# Designing a minibinder against Taylorella LptE

Target, the LPS-assembly lipoprotein LptE from Taylorella: MRSEMHLPFNMMYTNLDSNSRFGVMLMRMLKTRSPNLKFVDNPKDAEIILKTSELRRERTPISLDALGKVEEYELYLELEFSLYDASNNILLPQSIISSTRIMPYDILQSSASDQESDFLYEDMEREIASKLFGRITASDISNNFLKKN

Starting minibinder: DIEFYEELYETLARRLPNSKNPHIKRILNFIKQIFELLKAAKAAGDEEMIERLMKMLIHAFKRLIKSIRREAR

Here is the predicted structure of the unmutated complex.
Amino acid sequence: MRSEMHLPFNMMYTNLDSNSRFGVMLMRMLKTRSPNLKFVDNPKDAEIILKTSELRRERTPISLDALGKVEEYELYLELEFSLYDASNNILLPQSIISSTRIMPYDILQSSASDQESDFLYEDMEREIASKLFGRITASDISNNFLKKN
Amino acid sequence: DIEFYEELYETLARRLPNSKNPHIKRILNFIKQIFELLKAAKAAGDEEMIERLMKMLIHAFKRLIKSIRREAR
């Protein structure tokens, strides 16, 4: 359980799409953690800048049976991100957060696979959002921010 | 061109022995499995299987190299 503490910044700029499922999820986590946090439209108005990539999806085979047929696929979801203060000091250098799930091949061939695949990707987005949230709200980040500001 | 990919695998596997990234480990294991199946397919003279396995192998190496590059960033 994450400890309650006040974040040392109240004004954040981010390039996250506030209308995307991922963006809504992360911004909600941040607002819940720090109700006074405001997302500004101009990086010049921000105390802290969160930059992210688009989420990148990949689906690849990861196991074969003895006849060389695919048994399992790996679903892979990835986000690149970085965190800066208003003076361009690096708080978190460009890094990658990822999530994976293993999906049997026969599920991929079924008519229900679209629903199962979307459920897995939504769960993976939540995992990535949680990891990103944990990284940017960690005490070492707050301490580093206060030291430099 | 199996020998080229075997040397590439050995080189990459040697440089990544302590990778804690489960994604990279899964790709390495998958490539190893493909080599084992290629050995069996060559012994059986199964040219259709060899062709299919080589396509999978090439794609798996592309994914491995991409993943290694992204981890290094």

Every structure and binding effect here is computed, not measured.

## Round 1: p.Arg63Lys

Binder Arg63, in helix 3, forms salt bridges with target Glu58 and Glu74 and hydrogen-bonds to Thr60. If we introduce p.Arg63Lys, should we expect improvement?

Result: No, expect no meaningful change. Lysine loses the salt bridges but touches target Thr60 and hydrogen-bonds to the Arg59 backbone, which may compensate.

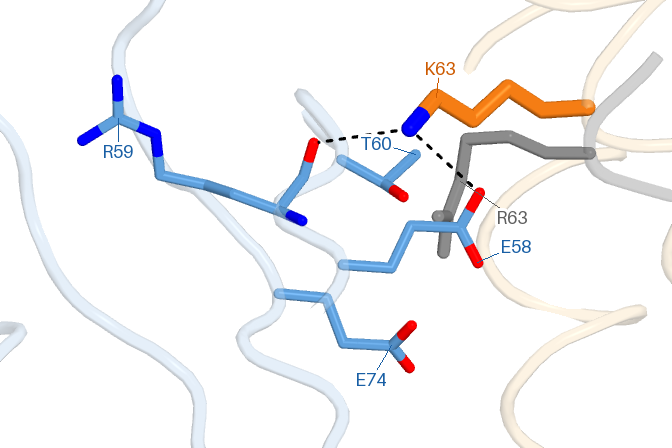
p.Arg63Lys near target Glu58, Arg59, Thr60 and Glu74, with the old side chain gray, the new one orange and target residues blue. Here and below, any dashes link polar atoms that lie close in one sampled model; the discussion ignores those that don't recur across predictions.

## Round 2: p.Glu71Ile

Binder Glu71, late in helix 3, makes no lasting target contact. Which should bind more tightly, p.Glu71Ile or the running best?

Result: Neither; they look equivalent in the prediction. Isoleucine also stays clear of the target, and binder Arg73 loses its salt bridge to target Glu80 without evident cost.

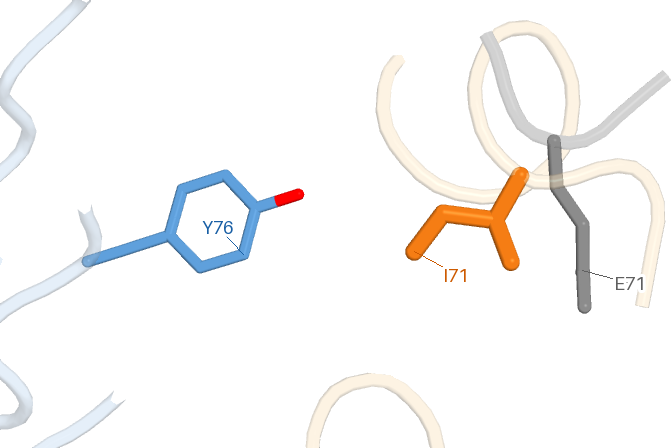
p.Glu71Ile with target Tyr76.

## Round 3: p.Phe30His

Binder Phe30, in helix 2, lies against the target strand from Pro61 to Leu64. Would swapping in p.Phe30His improve our hit?

Result: No, a large predicted setback, with no reliable bound arrangement. Histidine's smaller, polar ring probably suits this mostly nonpolar patch poorly.

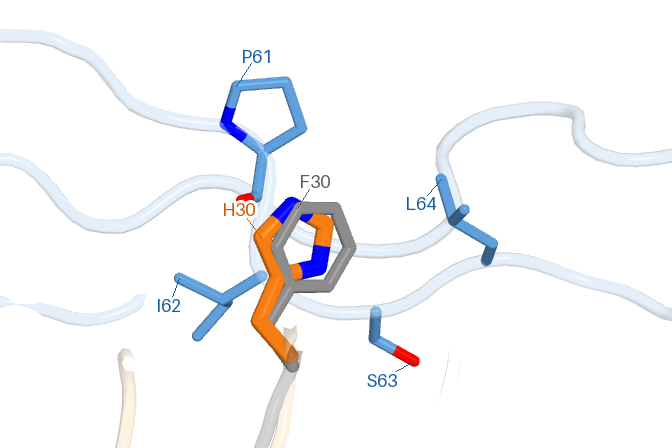
p.Phe30His beside target Pro61 to Leu64.

## Round 4: p.His23Arg

Binder His23, in helix 2, hydrogen-bonds to target Glu74 and rests against Tyr76. If we introduce p.His23Arg, should we expect improvement?

Result: Yes, improvement is expected, and this becomes the running best. Arginine keeps the Tyr76 contact and forms salt bridges with target Glu58 and Glu74, though binder Arg26 loses a hydrogen bond to target Thr100. A long, positive side chain seems to suit this acidic patch.

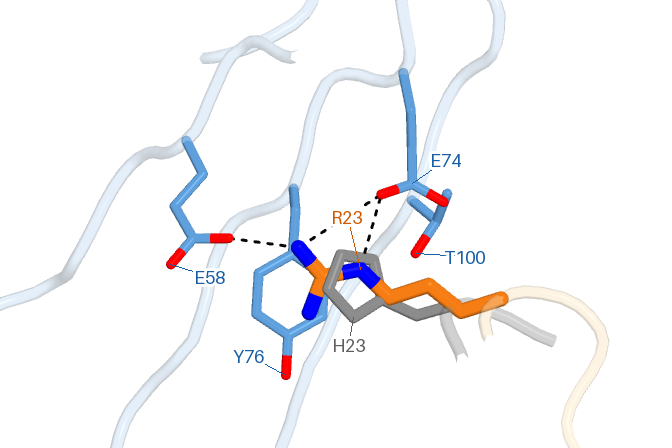
p.His23Arg among target Glu58, Glu74, Tyr76 and Thr100.

## Round 5: p.Gln33Ile

Binder Gln33, in helix 2, touches target Ser63 and Leu64 and hydrogen-bonds to the latter's backbone. Which should bind more tightly, p.Gln33Ile or the running best?

Result: The running best is predicted to. Isoleucine only grazes the strand and its side chain cannot hydrogen-bond, which likely explains the decline.

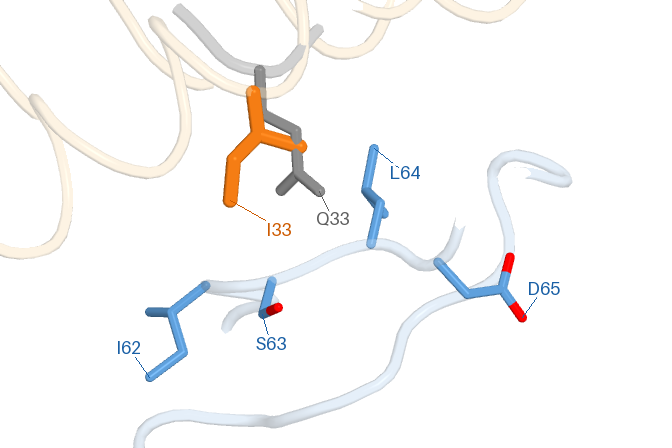
p.Gln33Ile beside target Ile62 to Asp65.

## Round 6: p.Arg70Asn

Binder Arg70, in helix 3, pairs with target Glu78 and Glu80 and touches Ile96, but sits near the similarly charged Arg56. Would swapping in p.Arg70Asn improve our hit?

Result: No, the predicted move is lateral. Asparagine hydrogen-bonds to Glu78 and still touches Ile96. Relief from repulsion may offset the lost salt bridges.

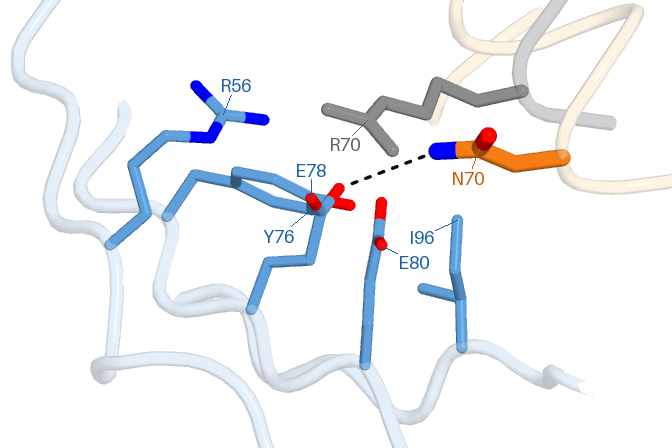
p.Arg70Asn near target Arg56, Glu78, Glu80 and Ile96.

## Round 7: p.Met56His

Binder Met56, in helix 3, leans on target Leu64. If we introduce p.Met56His, should we expect improvement?

Result: Yes, expect improvement; the change is carried forward. Histidine still touches Leu64. Binder Met49 and Arg52 pick up contacts with target Leu67 and Gly68, while binder Leu37 leaves target Ala66. The gain may come from a better fit along this loop.

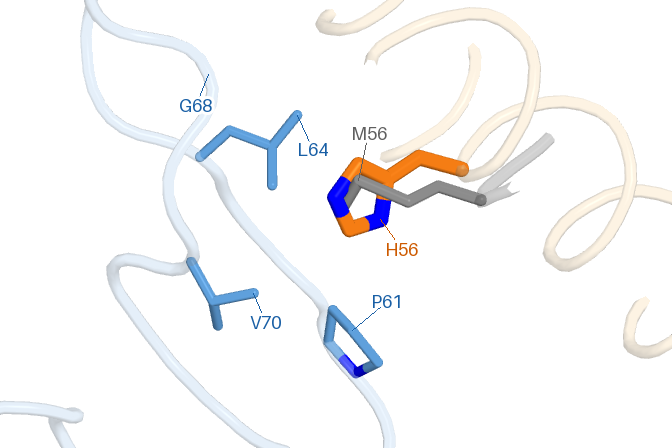
p.Met56His near target Pro61, Leu64, Gly68 and Val70.

## Round 8: p.Ile27Lys

Binder Ile27, in helix 2, has no consistent partner on the target. Which should bind more tightly, p.Ile27Lys or the running best?

Result: The variant is predicted to, and it becomes the running best. Lysine reaches target Glu74 to form a salt bridge, plausibly strengthening the hold on the acidic patch. Binder His56 also gains a hydrogen bond to the target's Gly68 backbone, and binder Arg63 trades its hydrogen bond to target Thr60 for contact with Pro61.

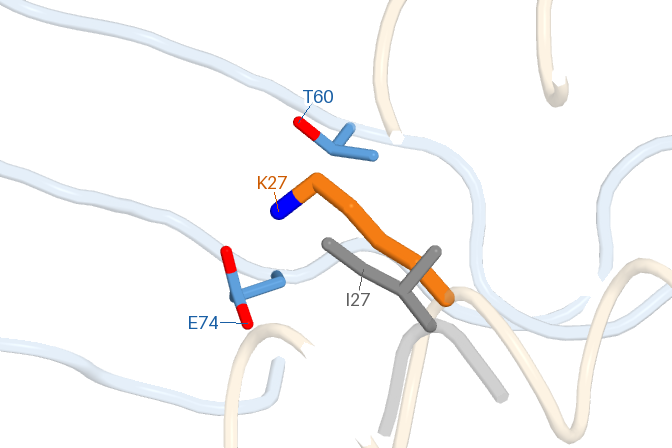
p.Ile27Lys near target Thr60 and Glu74.

## Round 9: p.Leu37Asp

Binder Leu37, in helix 2, makes nonpolar contact with target Leu64. Would swapping in p.Leu37Asp improve our hit?

Result: No, the prediction is a severe setback, and the binder's placement becomes uncertain. A negative charge is probably costly against Leu64 and near target Asp65.

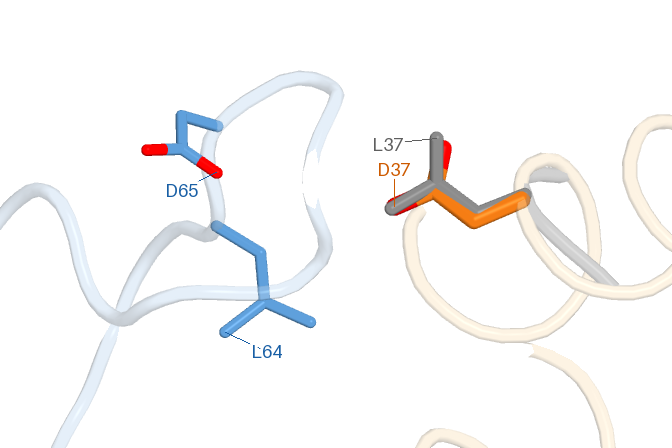
p.Leu37Asp, laid onto the earlier design's pose, beside target Leu64 and Asp65.

## Round 10: p.Phe30Met

Binder Phe30 still covers target Pro61 to Leu64. If we introduce p.Phe30Met, should we expect improvement?

Result: No, expect a steep decline, with no dependable model of the complex. Methionine is nonpolar but flexible, suggesting that hydrophobicity alone cannot replace the flat ring.

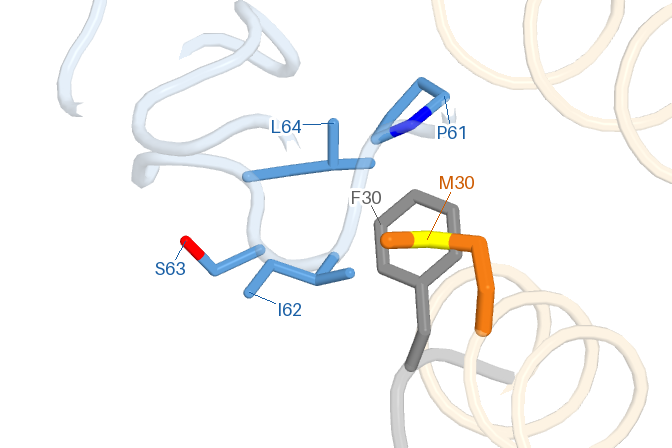
p.Phe30Met beside target Pro61 to Leu64.

## Round 11: p.Phe30Val

Binder Phe30 spans that same target strand. Which should bind more tightly, p.Phe30Val or the running best?

Result: The running best, by a wide predicted margin. The variant settles into no convincing position, perhaps because valine is too short to cover the patch.

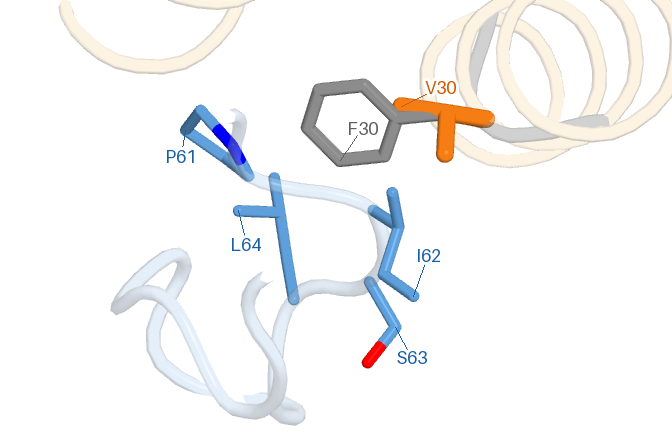
p.Phe30Val, laid onto the earlier design's pose, beside target Pro61 to Leu64.

## Round 12: p.Lys66Tyr

Binder Lys66, in helix 3, forms a salt bridge with target Glu58 close to the positive Arg56. Would swapping in p.Lys66Tyr improve our hit?

Result: No, it is predicted to be a lateral change. Tyrosine only brushes both residues, so the lost attraction and lost repulsion may cancel.

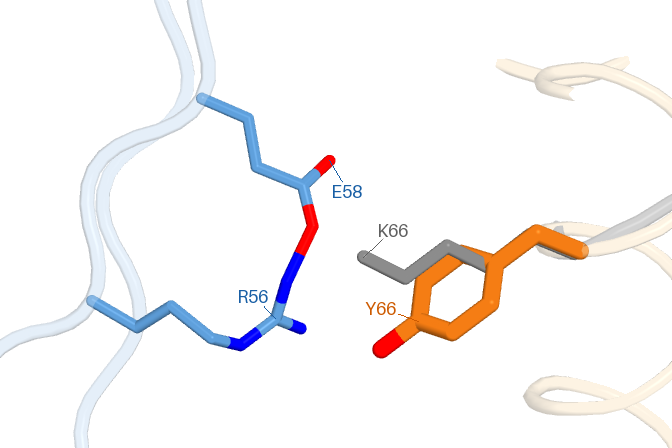
p.Lys66Tyr near target Arg56 and Glu58.

## Round 13: p.Met49Ile

Binder Met49, in helix 3, touches Leu67 in the target loop. If we introduce p.Met49Ile, should we expect improvement?

Result: No, expect little difference. Isoleucine keeps that nonpolar contact, which may be all the position needs. Other contacts shift, and binder Lys27 loses its salt bridge without apparent penalty, so that bridge may not fully explain round 8.

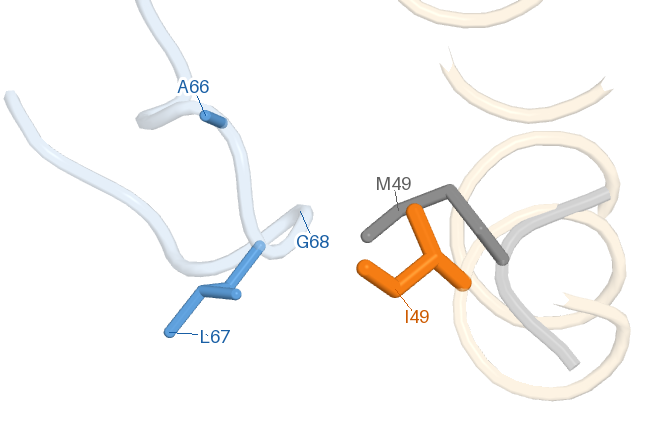
p.Met49Ile beside target Ala66, Leu67 and Gly68.

## Round 14: p.Phe30Ser

The ring of binder Phe30 meets target Pro61, Ile62, Ser63 and Leu64. Which should bind more tightly, p.Phe30Ser or the running best?

Result: The running best is strongly favored in the prediction, and the variant cannot be placed reliably. Small, polar serine presumably leaves the patch uncovered.

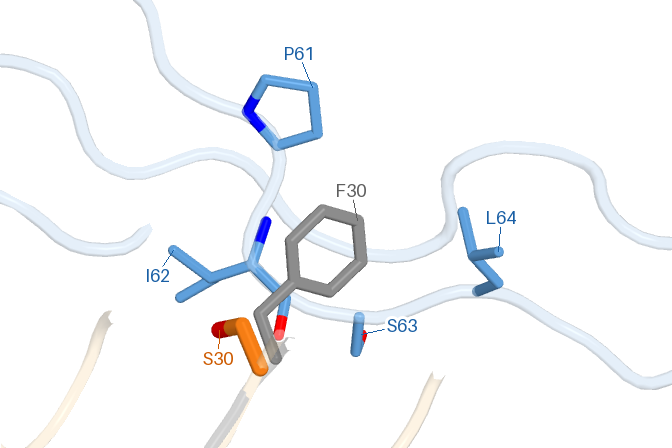
p.Phe30Ser, laid onto the earlier design's pose, beside target Pro61 to Leu64.

## Round 15: p.Arg23Ile

Binder Arg23 bridges target Glu58 and Glu74 and lies against Tyr76. Would swapping in p.Arg23Ile improve our hit?

Result: No, a major setback is predicted. Isoleucine touches target Glu74, Tyr76 and Thr100 but forms no salt bridges. Together with round 4, this suggests that polar bonding, especially through positive charge, matters more here than packing.

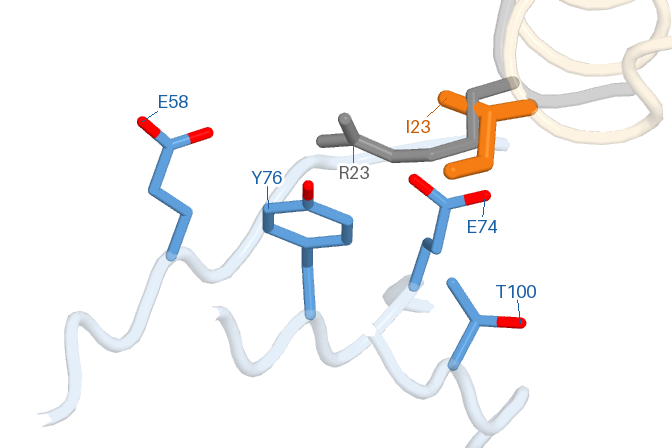
p.Arg23Ile among target Glu58, Glu74, Tyr76 and Thr100.

## Round 16: p.Phe30Ile

Binder Phe30 rests along target Pro61 to Leu64. If we introduce p.Phe30Ile, should we expect improvement?

Result: No, expect a sharp decline. Isoleucine contacts Ile62 through Leu64 but misses Pro61. Like the other replacements, it lacks the broad nonpolar ring this site appears to need.

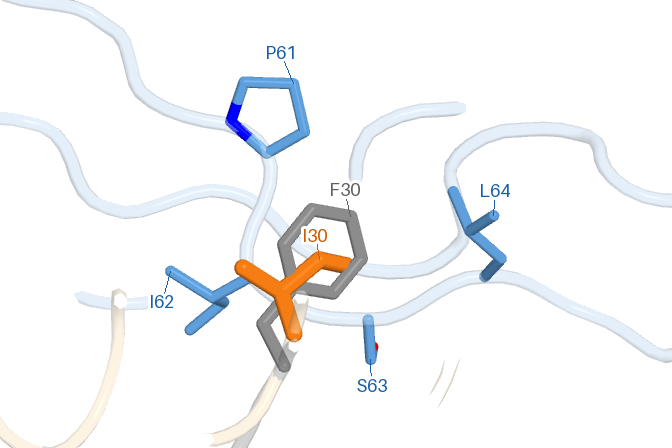
p.Phe30Ile beside target Pro61 to Leu64.

## Round 17: p.Arg26His

Binder Arg26, in helix 2, lies against target Ile62 and Ile102 and forms a salt bridge with Glu74. Which should bind more tightly, p.Arg26His or the running best?

Result: The running best, according to the prediction. Histidine keeps only a hydrogen bond to Glu74, probably lacking both the charge and the reach to replace arginine.

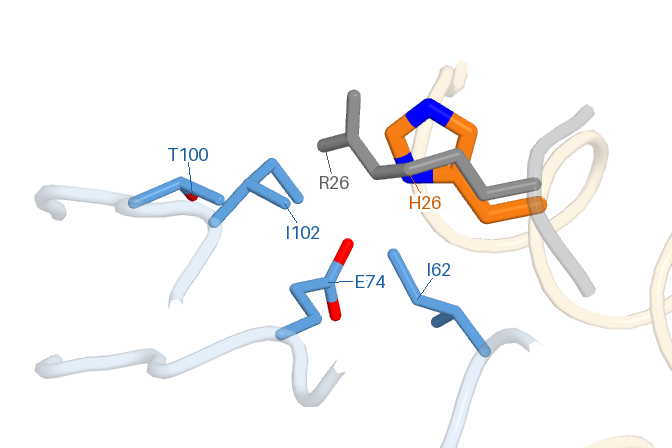
p.Arg26His near target Ile62, Glu74, Thr100 and Ile102.

## The design with p.His23Arg, p.Ile27Lys and p.Met56His

The overall best carries these three changes. It is predicted to bind far better than the starting design, with a confidently modelled interface.

Final minibinder: DIEFYEELYETLARRLPNSKNPRIKRKLNFIKQIFELLKAAKAAGDEEMIERLMKHLIHAFKRLIKSIRREAR

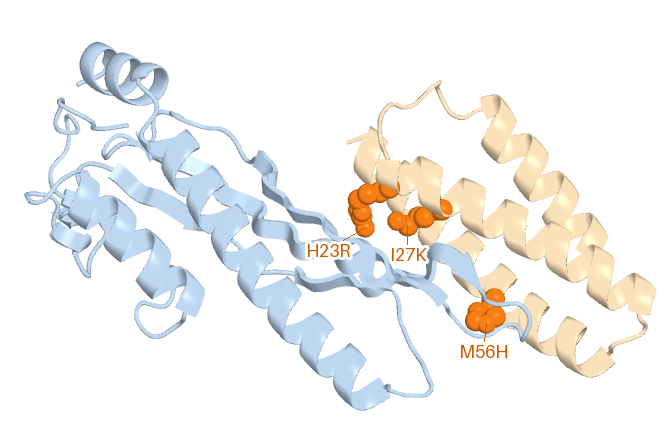
The final complex, with the target pale blue, the binder pale orange and the changed side chains as orange spheres.

## What does this target want from a binder?

The predictions favor nonpolar cover for the target strand from Pro61 to Leu64, supplied by binder Phe30 and Leu37, with binder Gln33 hydrogen-bonding to its backbone. They also favor long, positive side chains around target Glu58 and Glu74, supplied by binder Arg23, Arg26 and Lys27. Beside target Leu64 and the following loop, histidine is preferred to methionine at binder position 56.

Binder positions 49, 63, 66, 70 and 71 tolerate the replacements tried, without predicted gain. The predictions argue against replacing binder Phe30, putting a negative charge at position 37, losing the hydrogen bond at 33, or giving up arginine at 23 or 26.